The target is ribosome-binding factor A from Chlorobaculum parvum, a bacterial protein that helps the small ribosomal subunit mature.

Target sequence: MSIRTEKVASLLQRELSAIFEKELPRSGPLATVTEVKVTADLGIARVYVSIIGSEAQRAELMEFLHTETKALRKILSSKIRNQFRRIPELEFYEDRLFEQANRIEELLKSVRRGPAEEQL

The site is mostly helical. It includes Lys22, Glu23 and the loop at Pro25, together with a stretch from Ala56 to Ile75. Nonpolar residues such as Phe64, Ala71 and Leu72 lie among charged ones, including Glu60, Glu63, Glu68 and Lys70.

The binder is an antibody Fv, which starts as: VH: QVQLVQSGAEVKKPGASVKVSCKASGYTYELDYENWMRQAPGQGLEWMGWIKPVHGDTKYADKFQGRVTFTLDTSISTAYMELSRLRSDDTAVYYCARTYLIFFTKEYWGQGTLVTVSS VL: DVVMTQSPLSLPVTLGQPASISCRSSQSLDNLNGNTNFHWYLQKPGQSPQLLIYKVSNRRSGVPDRFSGSGSGTDFTLKISRVEAEDVGVYYCMQELGPSMTFGQGTKLEIK

Folding the sequences together gives this model.
Amino acid sequence: MSIRTEKVASLLQRELSAIFEKELPRSGPLATVTEVKVTADLGIARVYVSIIGSEAQRAELMEFLHTETKALRKILSSKIRNQFRRIPELEFYEDRLFEQANRIEELLKSVRRGPAEEQL
Amino acid sequence: QVQLVQSGAEVKKPGASVKVSCKASGYTYELDYENWMRQAPGQGLEWMGWIKPVHGDTKYADKFQGRVTFTLDTSISTAYMELSRLRSDDTAVYYCARTYLIFFTKEYWGQGTLVTVSS
Amino acid sequence: DVVMTQSPLSLPVTLGQPASISCRSSQSLDNLNGNTNFHWYLQKPGQSPQLLIYKVSNRRSGVPDRFSGSGSGTDFTLKISRVEAEDVGVYYCMQELGPSMTFGQGTKLEIK
Repeated sequence: MSIRTEKVASLLQRELSAIFEKELPRSGPLATVTEVKVTADLGIARVYVSIIGSEAQRAELMEFLHTETKALRKILSSKIRNQFRRIPELEFYEDRLFEQANRIEELLKSVRRGPAEEQL
Repeated sequence: QVQLVQSGAEVKKPGASVKVSCKASGYTYELDYENWMRQAPGQGLEWMGWIKPVHGDTKYADKFQGRVTFTLDTSISTAYMELSRLRSDDTAVYYCARTYLIFFTKEYWGQGTLVTVSS
Repeated sequence: DVVMTQSPLSLPVTLGQPASISCRSSQSLDNLNGNTNFHWYLQKPGQSPQLLIYKVSNRRSGVPDRFSGSGSGTDFTLKISRVEAEDVGVYYCMQELGPSMTFGQGTKLEIK
């Protein structure tokens, strides 16, 4: 909501994406930071990650992110210390919204193919 | 290419301490662990613990808790293992290794450092 | 602590014949994502150990396809379909269930 929390969220998303590109193996699943939500007091940043891969790869990546939260925050802090006084604590969540949206879209396609498409 | 180069062989007396260095060169991931292992003559590998270079946290194997200390000098990309109150059964080749085991294993080992403890 | 037990500890093999090494853990190494942090290492004479197979069955780049790994839970196997002279050395299993690591005792493979 606030401009300050939006600026922090946008910066964190950009920098976390860069860290993922550097640190994650290129042969692994594709991981994308889709959204960062920062609490009003800037205490917590909730990071949503979309993962394209098998269920085992998704679970392994989420376990890795939870295990490495302290390390990731430390790397992130070193990259942005001159822009912000304090970095929020990080919390990682899997974003399955793309997967859910595809299912809804398939359902909507089956409903939308009615006679209305033939009107002039 | 990542390369780990360890300090040279050492001869120590019982009760002394030894400090082995492990210098990293080349590209390394910041989320790697720096592990230490040892191998007594004619025996198998024994994990001693790790240090996480990015924040300096350590984990020591129970057998070595209280006798071993891992430290870092990040300015020269070097890790150290110090083992105190040496005994003759601490005679071994000591190895450092960098490991990163998510999705596709990346692992590099130093050449080993022989530490001989004799009276 | 997880204890890793290898069998056999000594494995003399005729060139060109298959070899099999077993490793048993004192507790299950399976996790929720179906991946298992169980690995095989080879230490050739006079060399540092090297990762051979990671996560049960994945060969590291450069490892010949005559090596294969299998298993789950507490029981794991390394197989060599046709032993070659360069395969001589000591094979170790290793687990990392969380932040700590444990090696098996080693299996010395030698040509008879």

Numbering is sequential along each chain. Binder residues are marked VH or VL, and unmarked residues belong to the target. All structures and effects on binding come from computational modelling of the interface, not from measurement. Each step is made on the best design so far, and its substitutions are carried forward only where stated.

## Step 1: VH 29

VH Tyr29 to Glu, in CDR-H1, is predicted to weaken binding greatly. The tyrosine rests against Glu23, whereas the variant cannot be placed on the target with confidence. Repulsion between the new carboxylate and Glu23 is a plausible cause.

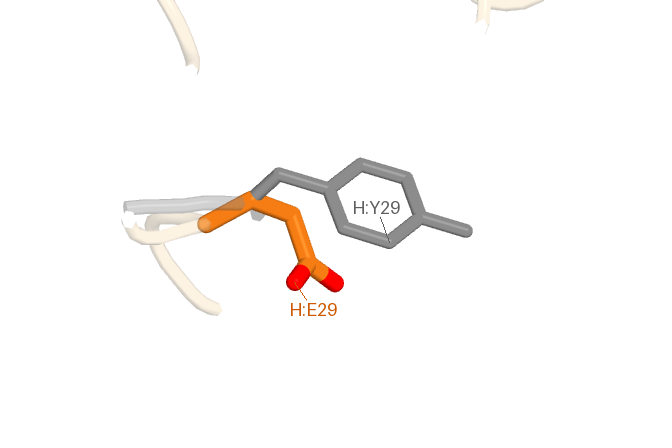
VH Tyr29 to Glu, with the old binder overlaid on the new pose, the old side chain gray and the new one orange; target residues, blue in close-ups, are too distant to appear here. Only one of the repeated predictions is pictured each time, with dashes for its possible hydrogen bonds; the text goes by what most predictions agree on, which may be fewer bonds.

## Step 2: VH 33

VH Tyr33 to Asn, also in CDR-H1, leaves predicted binding about the same. The shorter side chain gives up a hydrogen bond to Glu68 and finds no lasting partner. New contacts may compensate: VH Phe104 meets Ser27 and Gly28, and VL Asn33 hydrogen-bonds to the backbone of Ala59. The tyrosine stays.

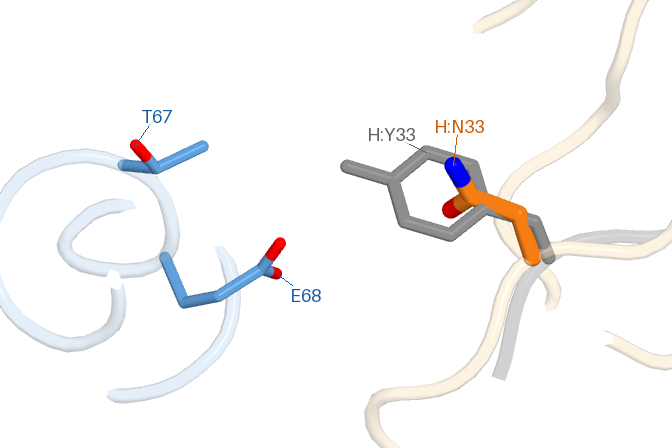
VH Tyr33 to Asn, beside target Thr67 and Glu68.

## Step 3: VH 31

For VH Leu31 to Phe, the predicted effect is strongly negative. This CDR-H1 leucine nestles among Glu23, Phe64, Ala71, Leu72 and Ile75, while its backbone hydrogen-bonds to Glu23. No reliable pose emerges with phenylalanine, suggesting that a rigid ring is too bulky for the pocket.

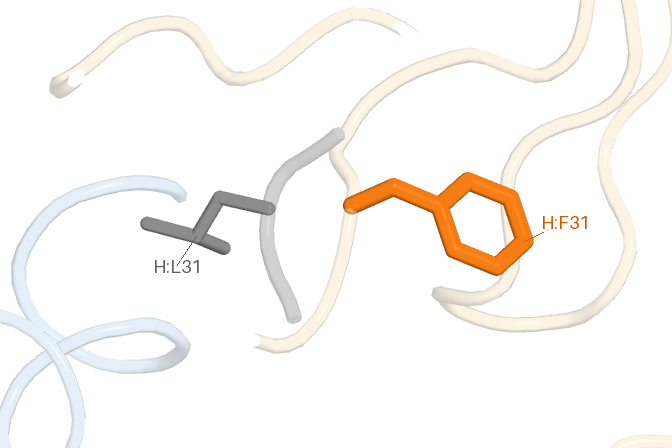
VH Leu31 to Phe, with the old binder overlaid on the new pose and no target residue near enough to draw.

## Step 4: VH 57

Changing VH Asp57 to Asn, in CDR-H2, is predicted to destabilize the complex severely. The aspartate forms a salt bridge with Lys70, and the variant has no well-defined binding position. Asparagine is almost the same size but neutral, which points to the charge as the useful feature.

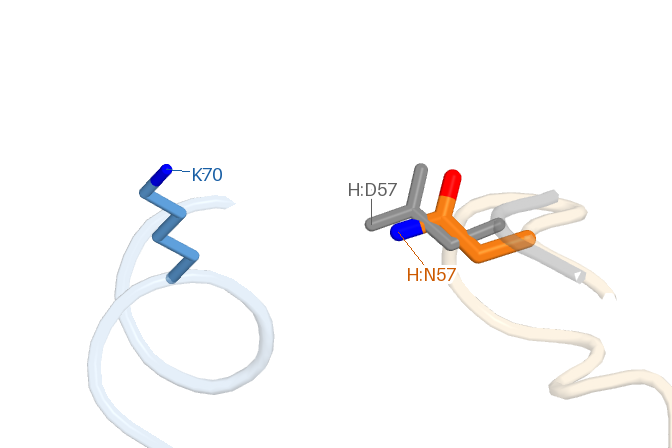
VH Asp57 to Asn, with target Lys70.

## Step 5: VH 100, VH 102 and VL 33

With VH Tyr100 to His, VH Ile102 to Lys and VL Asn33 to Tyr together, the design is expected to be a stronger binder. All three substitutions are carried forward.

In CDR-H3, VH residue 100 trades contact with Pro25 and a hydrogen bond to the Glu23 backbone for packing against Phe64. VH Ile102 lies against Glu60, Leu61 and Phe64; its lysine replacement keeps Phe64 and forms a salt bridge with Glu63. In CDR-L1, the asparagine touches Ala59, while the larger tyrosine reaches Met62, Glu63 and His66, hydrogen-bonding to the last. Nearby, VL Asn31 gains a hydrogen bond to Glu63, and VH Phe103 leaves Gly28 and Pro29 and meets Phe64. The gain cannot be assigned to any one substitution.

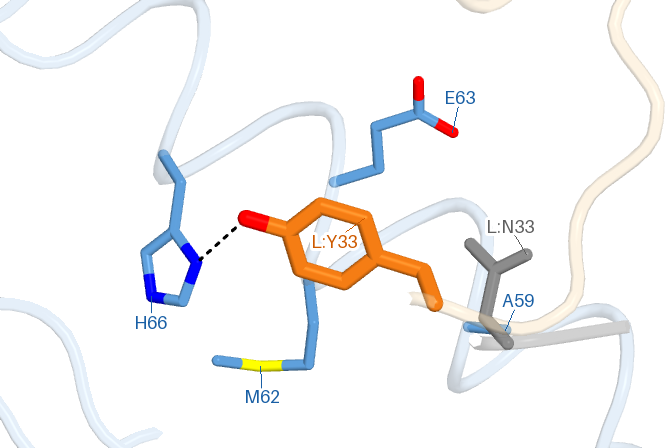
VL Asn33 to Tyr, with the old binder overlaid on the new pose, near target Ala59, Met62, Glu63 and His66.

## Step 6: VH 29

VH Tyr29 to Arg is about level by the score and is not kept. Arginine only grazes Glu23, where tyrosine packs against it. VH Glu30 loses its salt bridge to Lys22 and its backbone hydrogen bond to Glu23, while VH Thr105 gains contact with Pro25. The aromatic ring seems dispensable here.

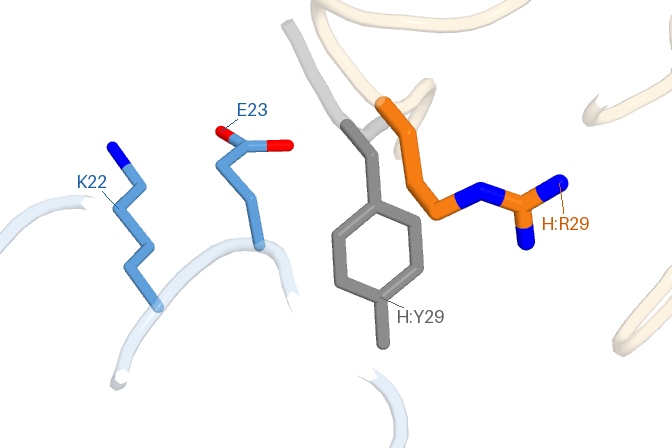
VH Tyr29 to Arg, near target Lys22 and Glu23.

## Step 7: VH 52, 101 and 103

Combining VH Lys52 to Arg, VH Leu101 to Met and VH Phe103 to Glu is predicted to weaken binding sharply. Beforehand, the lysine pairs with Glu68, the leucine has no consistent contact, and the phenylalanine covers Leu24, Pro25, Glu60, Leu61 and Phe64. Afterwards, the pose is uncertain. A carboxylate on that largely nonpolar patch, beside Glu60, is a likely problem, though this step does not isolate it.

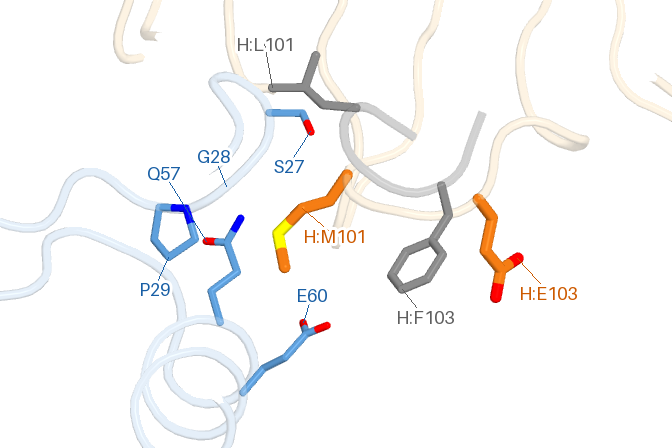
VH Leu101 to Met and VH Phe103 to Glu, with the old binder overlaid on the new pose, near target Ser27, Gly28, Pro29, Gln57 and Glu60.

## Step 8: VH 100

VH His100 to Lys is predicted to stabilize the complex and joins the best design so far. Lysine preserves the contact with Phe64 and adds packing and a salt bridge with Glu23. Its hydrocarbon stem and charged tip appear well suited to a ring and an acid lying close together. The backbone of VH Phe104 also gains a hydrogen bond to Glu60.

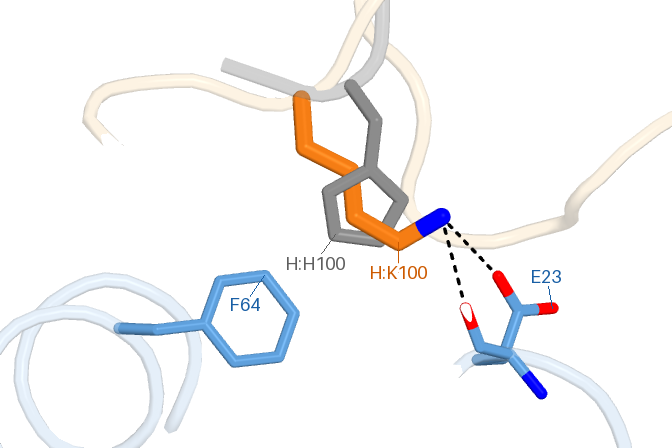
VH His100 to Lys, with target Glu23 and Phe64.

## Step 9: VH 31

With VH Leu31 to Tyr, the design is expected to be a much weaker binder. Leucine's fit among Phe64, Ala71, Leu72 and Ile75 gives way to an unreliable pose. As with phenylalanine, the ring probably crowds the pocket, and a hydroxyl would be costly to bury.

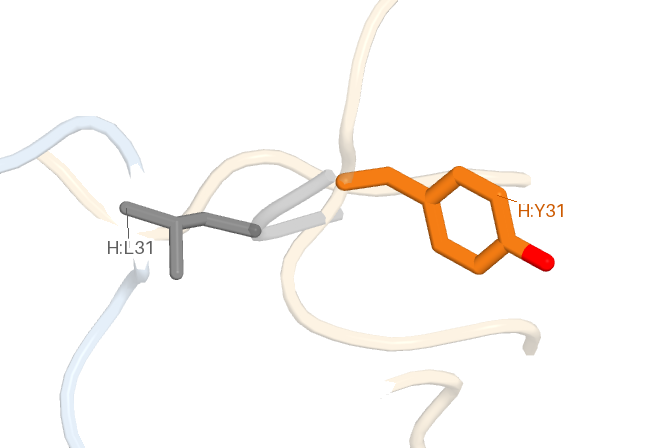
VH Leu31 to Tyr, with the old binder overlaid on the new pose and no target residue within drawing range.

## Step 10: VH 102, VH 104 and VL 55

The combination of VH Lys102 to Tyr, VH Phe104 to Ile and VL Lys55 to His is far inferior by the score. Tyrosine lies against Glu63, Phe64 and Thr67 but cannot reproduce the salt bridge to Glu63. VH residue 104 loses its backbone hydrogen bond to Glu60, while VL residue 55, in CDR-L2, still touches that glutamate. VH Glu30 also loses its bonds to Lys22 and Glu23. The missing polar interactions may explain the drop, but the substitutions' shares are unknown.

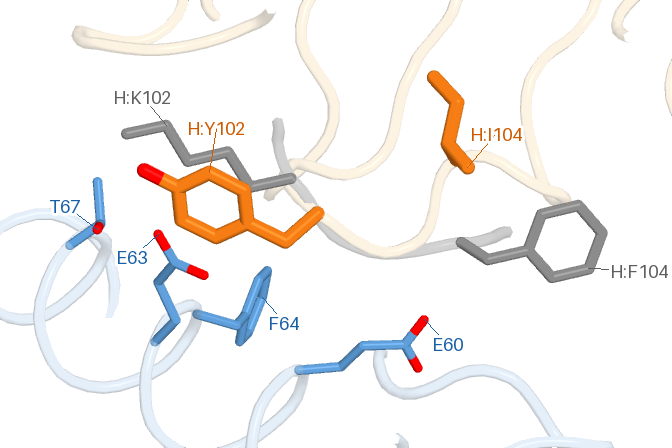
VH Lys102 to Tyr and VH Phe104 to Ile, with target Glu60, Glu63, Phe64 and Thr67.

## Step 11: VH 29

The predicted effect of VH Tyr29 to Lys is roughly neutral, so tyrosine remains. Lysine maintains contact with Glu23 and adds a hydrogen bond to the Lys22 backbone. With tyrosine, arginine and lysine all tolerated, negative charge is the likeliest reason glutamate fares poorly here.

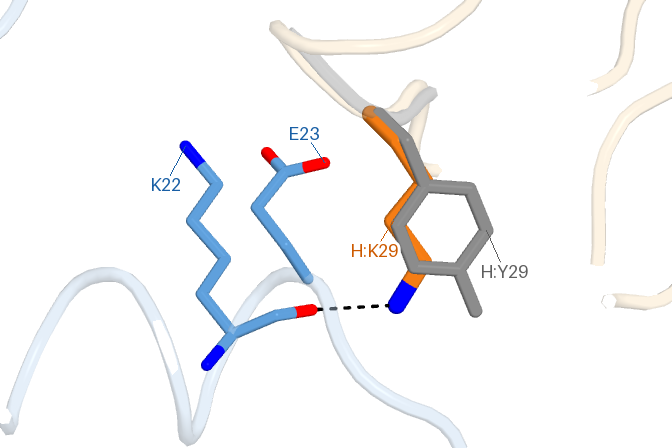
VH Tyr29 to Lys, beside target Lys22 and Glu23.

## Step 12: VH 100

VH Lys100 to Asn is probably inferior by the score. Asparagine hydrogen-bonds to Glu68 but gives up both the Glu23 salt bridge and the packing with Phe64. VH Tyr29 and VH Glu30 lose interactions with Glu23 too. A short, neutral side chain seems less able to serve both of lysine's partners.

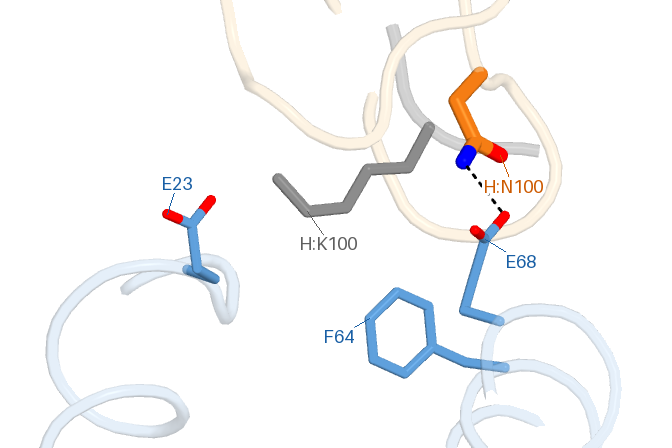
VH Lys100 to Asn, with target Glu23, Phe64 and Glu68.

## Step 13: VH 103

VH Phe103 to Ile is predicted to strengthen binding slightly and is carried forward. By this stage the phenylalanine packs only against Phe64, whereas isoleucine touches Pro25, Glu60 and Phe64. VH Lys102 gains contact with Thr67 and VH Thr105 with Pro25, although VH Phe104 loses its backbone bond to Glu60. The smaller, branched side chain may let the loop settle a little better.

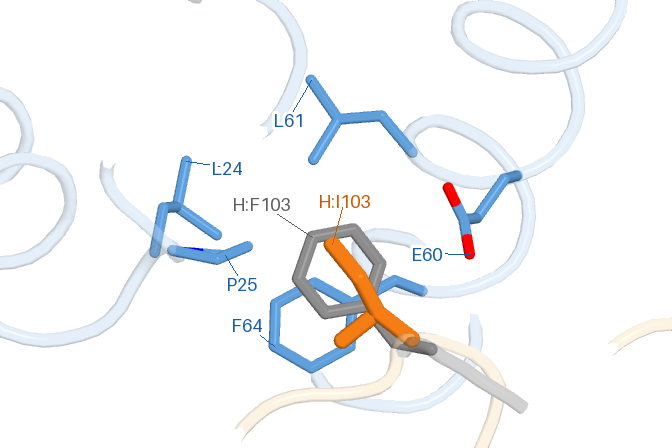
VH Phe103 to Ile, among target Leu24, Pro25, Glu60, Leu61 and Phe64.

## Step 14: VH 52, VH 103 and VL 98

Together, VH Lys52 to Arg, VH Ile103 to Glu and VL Gly98 to Gln have a large negative predicted effect. Arginine retains the salt bridge with Glu68, and the CDR-L3 glutamine adds contact with Thr67. The glutamate keeps Pro25 but loses Glu60 and Phe64, and VH Leu31 loses Ala71 and Leu72. Suspicion again falls on the acid, although the arginine is also shared with step 7.

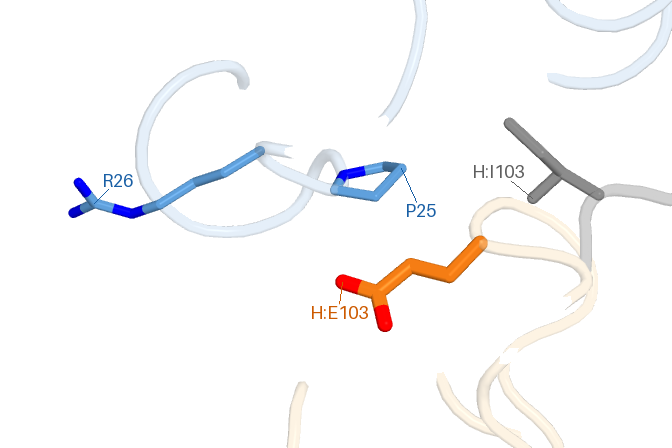
VH Ile103 to Glu, with the old binder overlaid on the new pose, near target Pro25 and Arg26.

## Step 15: VH 30, 57 and 101

A design carrying VH Glu30 to Leu, VH Asp57 to Ile and VH Leu101 to Met is expected to be a weaker binder. VH Leu30 keeps the backbone bond to Glu23 and the contact with Ile75, but loses the salt bridge to Lys22. VH Ile57 touches Lys70 without pairing with its charge, and VH residue 101 merely brushes Phe64 either way. Losing the salt bridges plausibly outweighs any relief from removing an acid near Glu23.

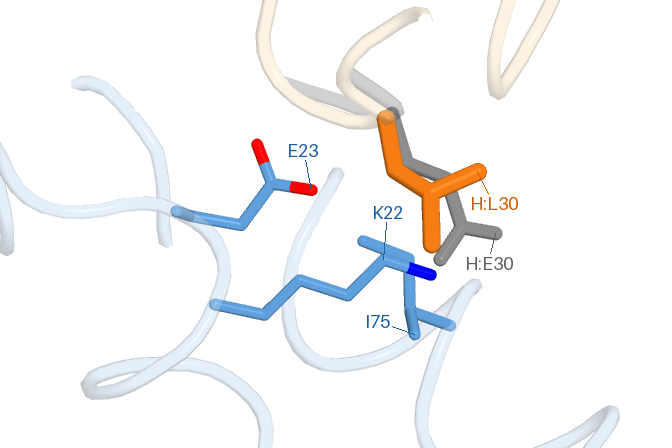
VH Glu30 to Leu, with target Lys22, Glu23 and Ile75.

## Step 16: VH 103

On its own, VH Ile103 to Glu is predicted to destabilize the complex greatly. Isoleucine sits against Pro25, Glu60 and Phe64, but the variant finds no convincing pose. This substitution is therefore enough for a large predicted loss, probably because it brings a negative charge onto nonpolar surface beside another acid.

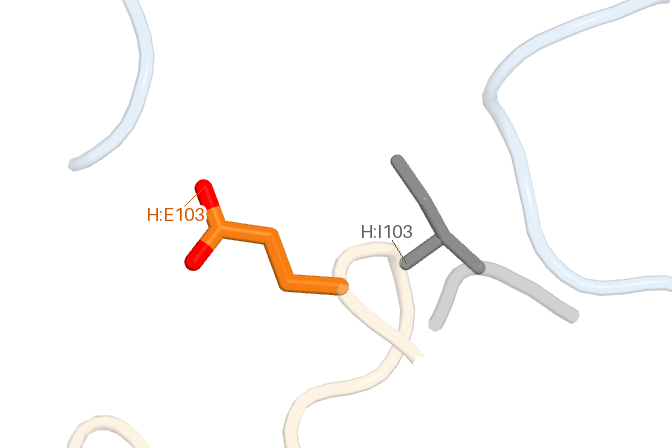
VH Ile103 to Glu, with the old binder overlaid on the new pose and no target residue close enough to show.

## Step 17: VH 102

VH Lys102 to Leu is far inferior by the score. Leucine still touches Glu63 and Phe64, but the salt bridge to Glu63 and the contact with Thr67 disappear. VH Leu31 also loses its backbone bond to Glu23. In line with the tyrosine of step 10, packing alone appears unable to replace the positive charge.

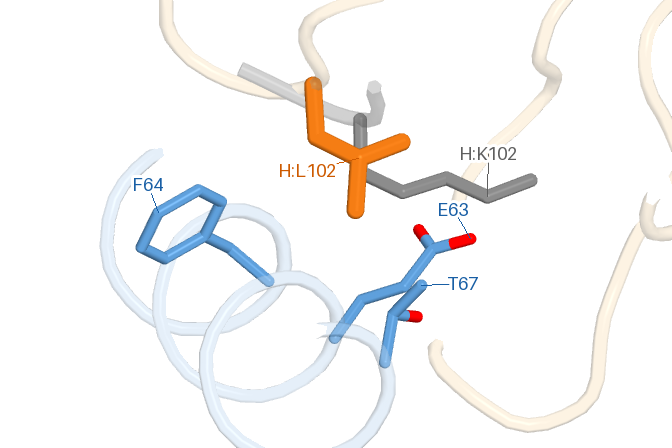
VH Lys102 to Leu, beside target Glu63, Phe64 and Thr67.

## Step 18: VH 103

VH Ile103 to Asn is predicted to weaken binding by a wide margin. Asparagine leaves Pro25, Glu60 and Phe64 and touches Glu63 instead. VH Leu101 moves onto Glu23, Leu24 and Pro25, while VH Lys100 loses its packing and hydrogen bond with Glu23. Since even a neutral polar residue fares poorly, this position seems to need hydrophobic character.

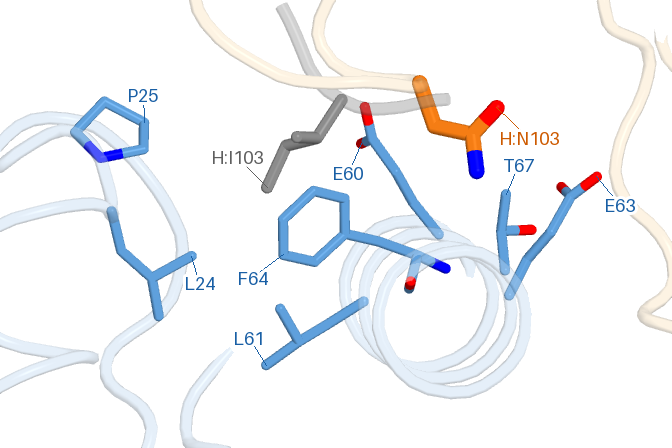
VH Ile103 to Asn, with target residues including Pro25, Glu60, Glu63 and Phe64.

## The resulting design

The best design overall comes from step 13: VH: QVQLVQSGAEVKKPGASVKVSCKASGYTYELDYENWMRQAPGQGLEWMGWIKPVHGDTKYADKFQGRVTFTLDTSISTAYMELSRLRSDDTAVYYCARTKLKIFTKEYWGQGTLVTVSS VL: DVVMTQSPLSLPVTLGQPASISCRSSQSLDNLYGNTNFHWYLQKPGQSPQLLIYKVSNRRSGVPDRFSGSGSGTDFTLKISRVEAEDVGVYYCMQELGPSMTFGQGTKLEIK

It differs from the start by VH Tyr100 to Lys, VH Ile102 to Lys, VH Phe103 to Ile and VL Asn33 to Tyr. It is expected to be a much stronger binder than the starting design, and its interface is modelled with confidence.

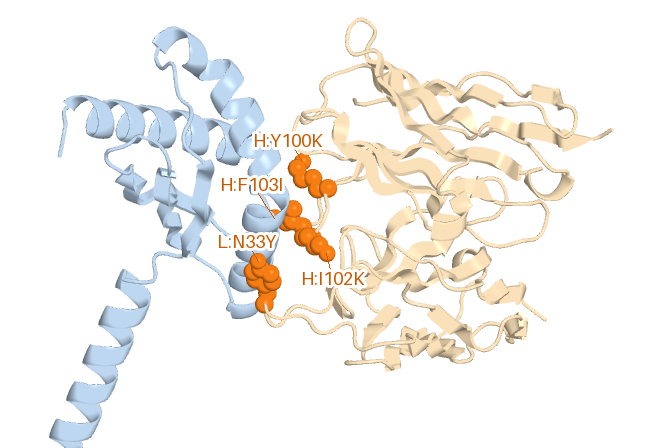
The whole final complex, with the target pale blue, the binder pale orange and the side chains that differ from the start as orange spheres.

## What this target wants

The predictions favor aliphatic side chains around Phe64, surrounded by complementary charges. Leucine suits the pocket at VH 31. VH 103 calls for a hydrophobic residue, with isoleucine slightly ahead of phenylalanine. Lysines at VH 100 and VH 102 pack against Phe64 while pairing with Glu23 and Glu63, respectively, and aspartate at VH 57 pairs with Lys70.

The modelled interface also uses VH Glu30 with Lys22, VH Lys52 with Glu68 and VL Tyr33 with His66, though none of these positions is varied alone. There is more freedom at VH 29, which accepts lysine or arginine, and at VH 33, which accepts asparagine in the starting design.

The predictions disfavor aromatic rings at VH 31, glutamate at VH 29, acidic or neutral polar residues at VH 103, and removal of the charge at VH 57, VH 102 and probably VH 100.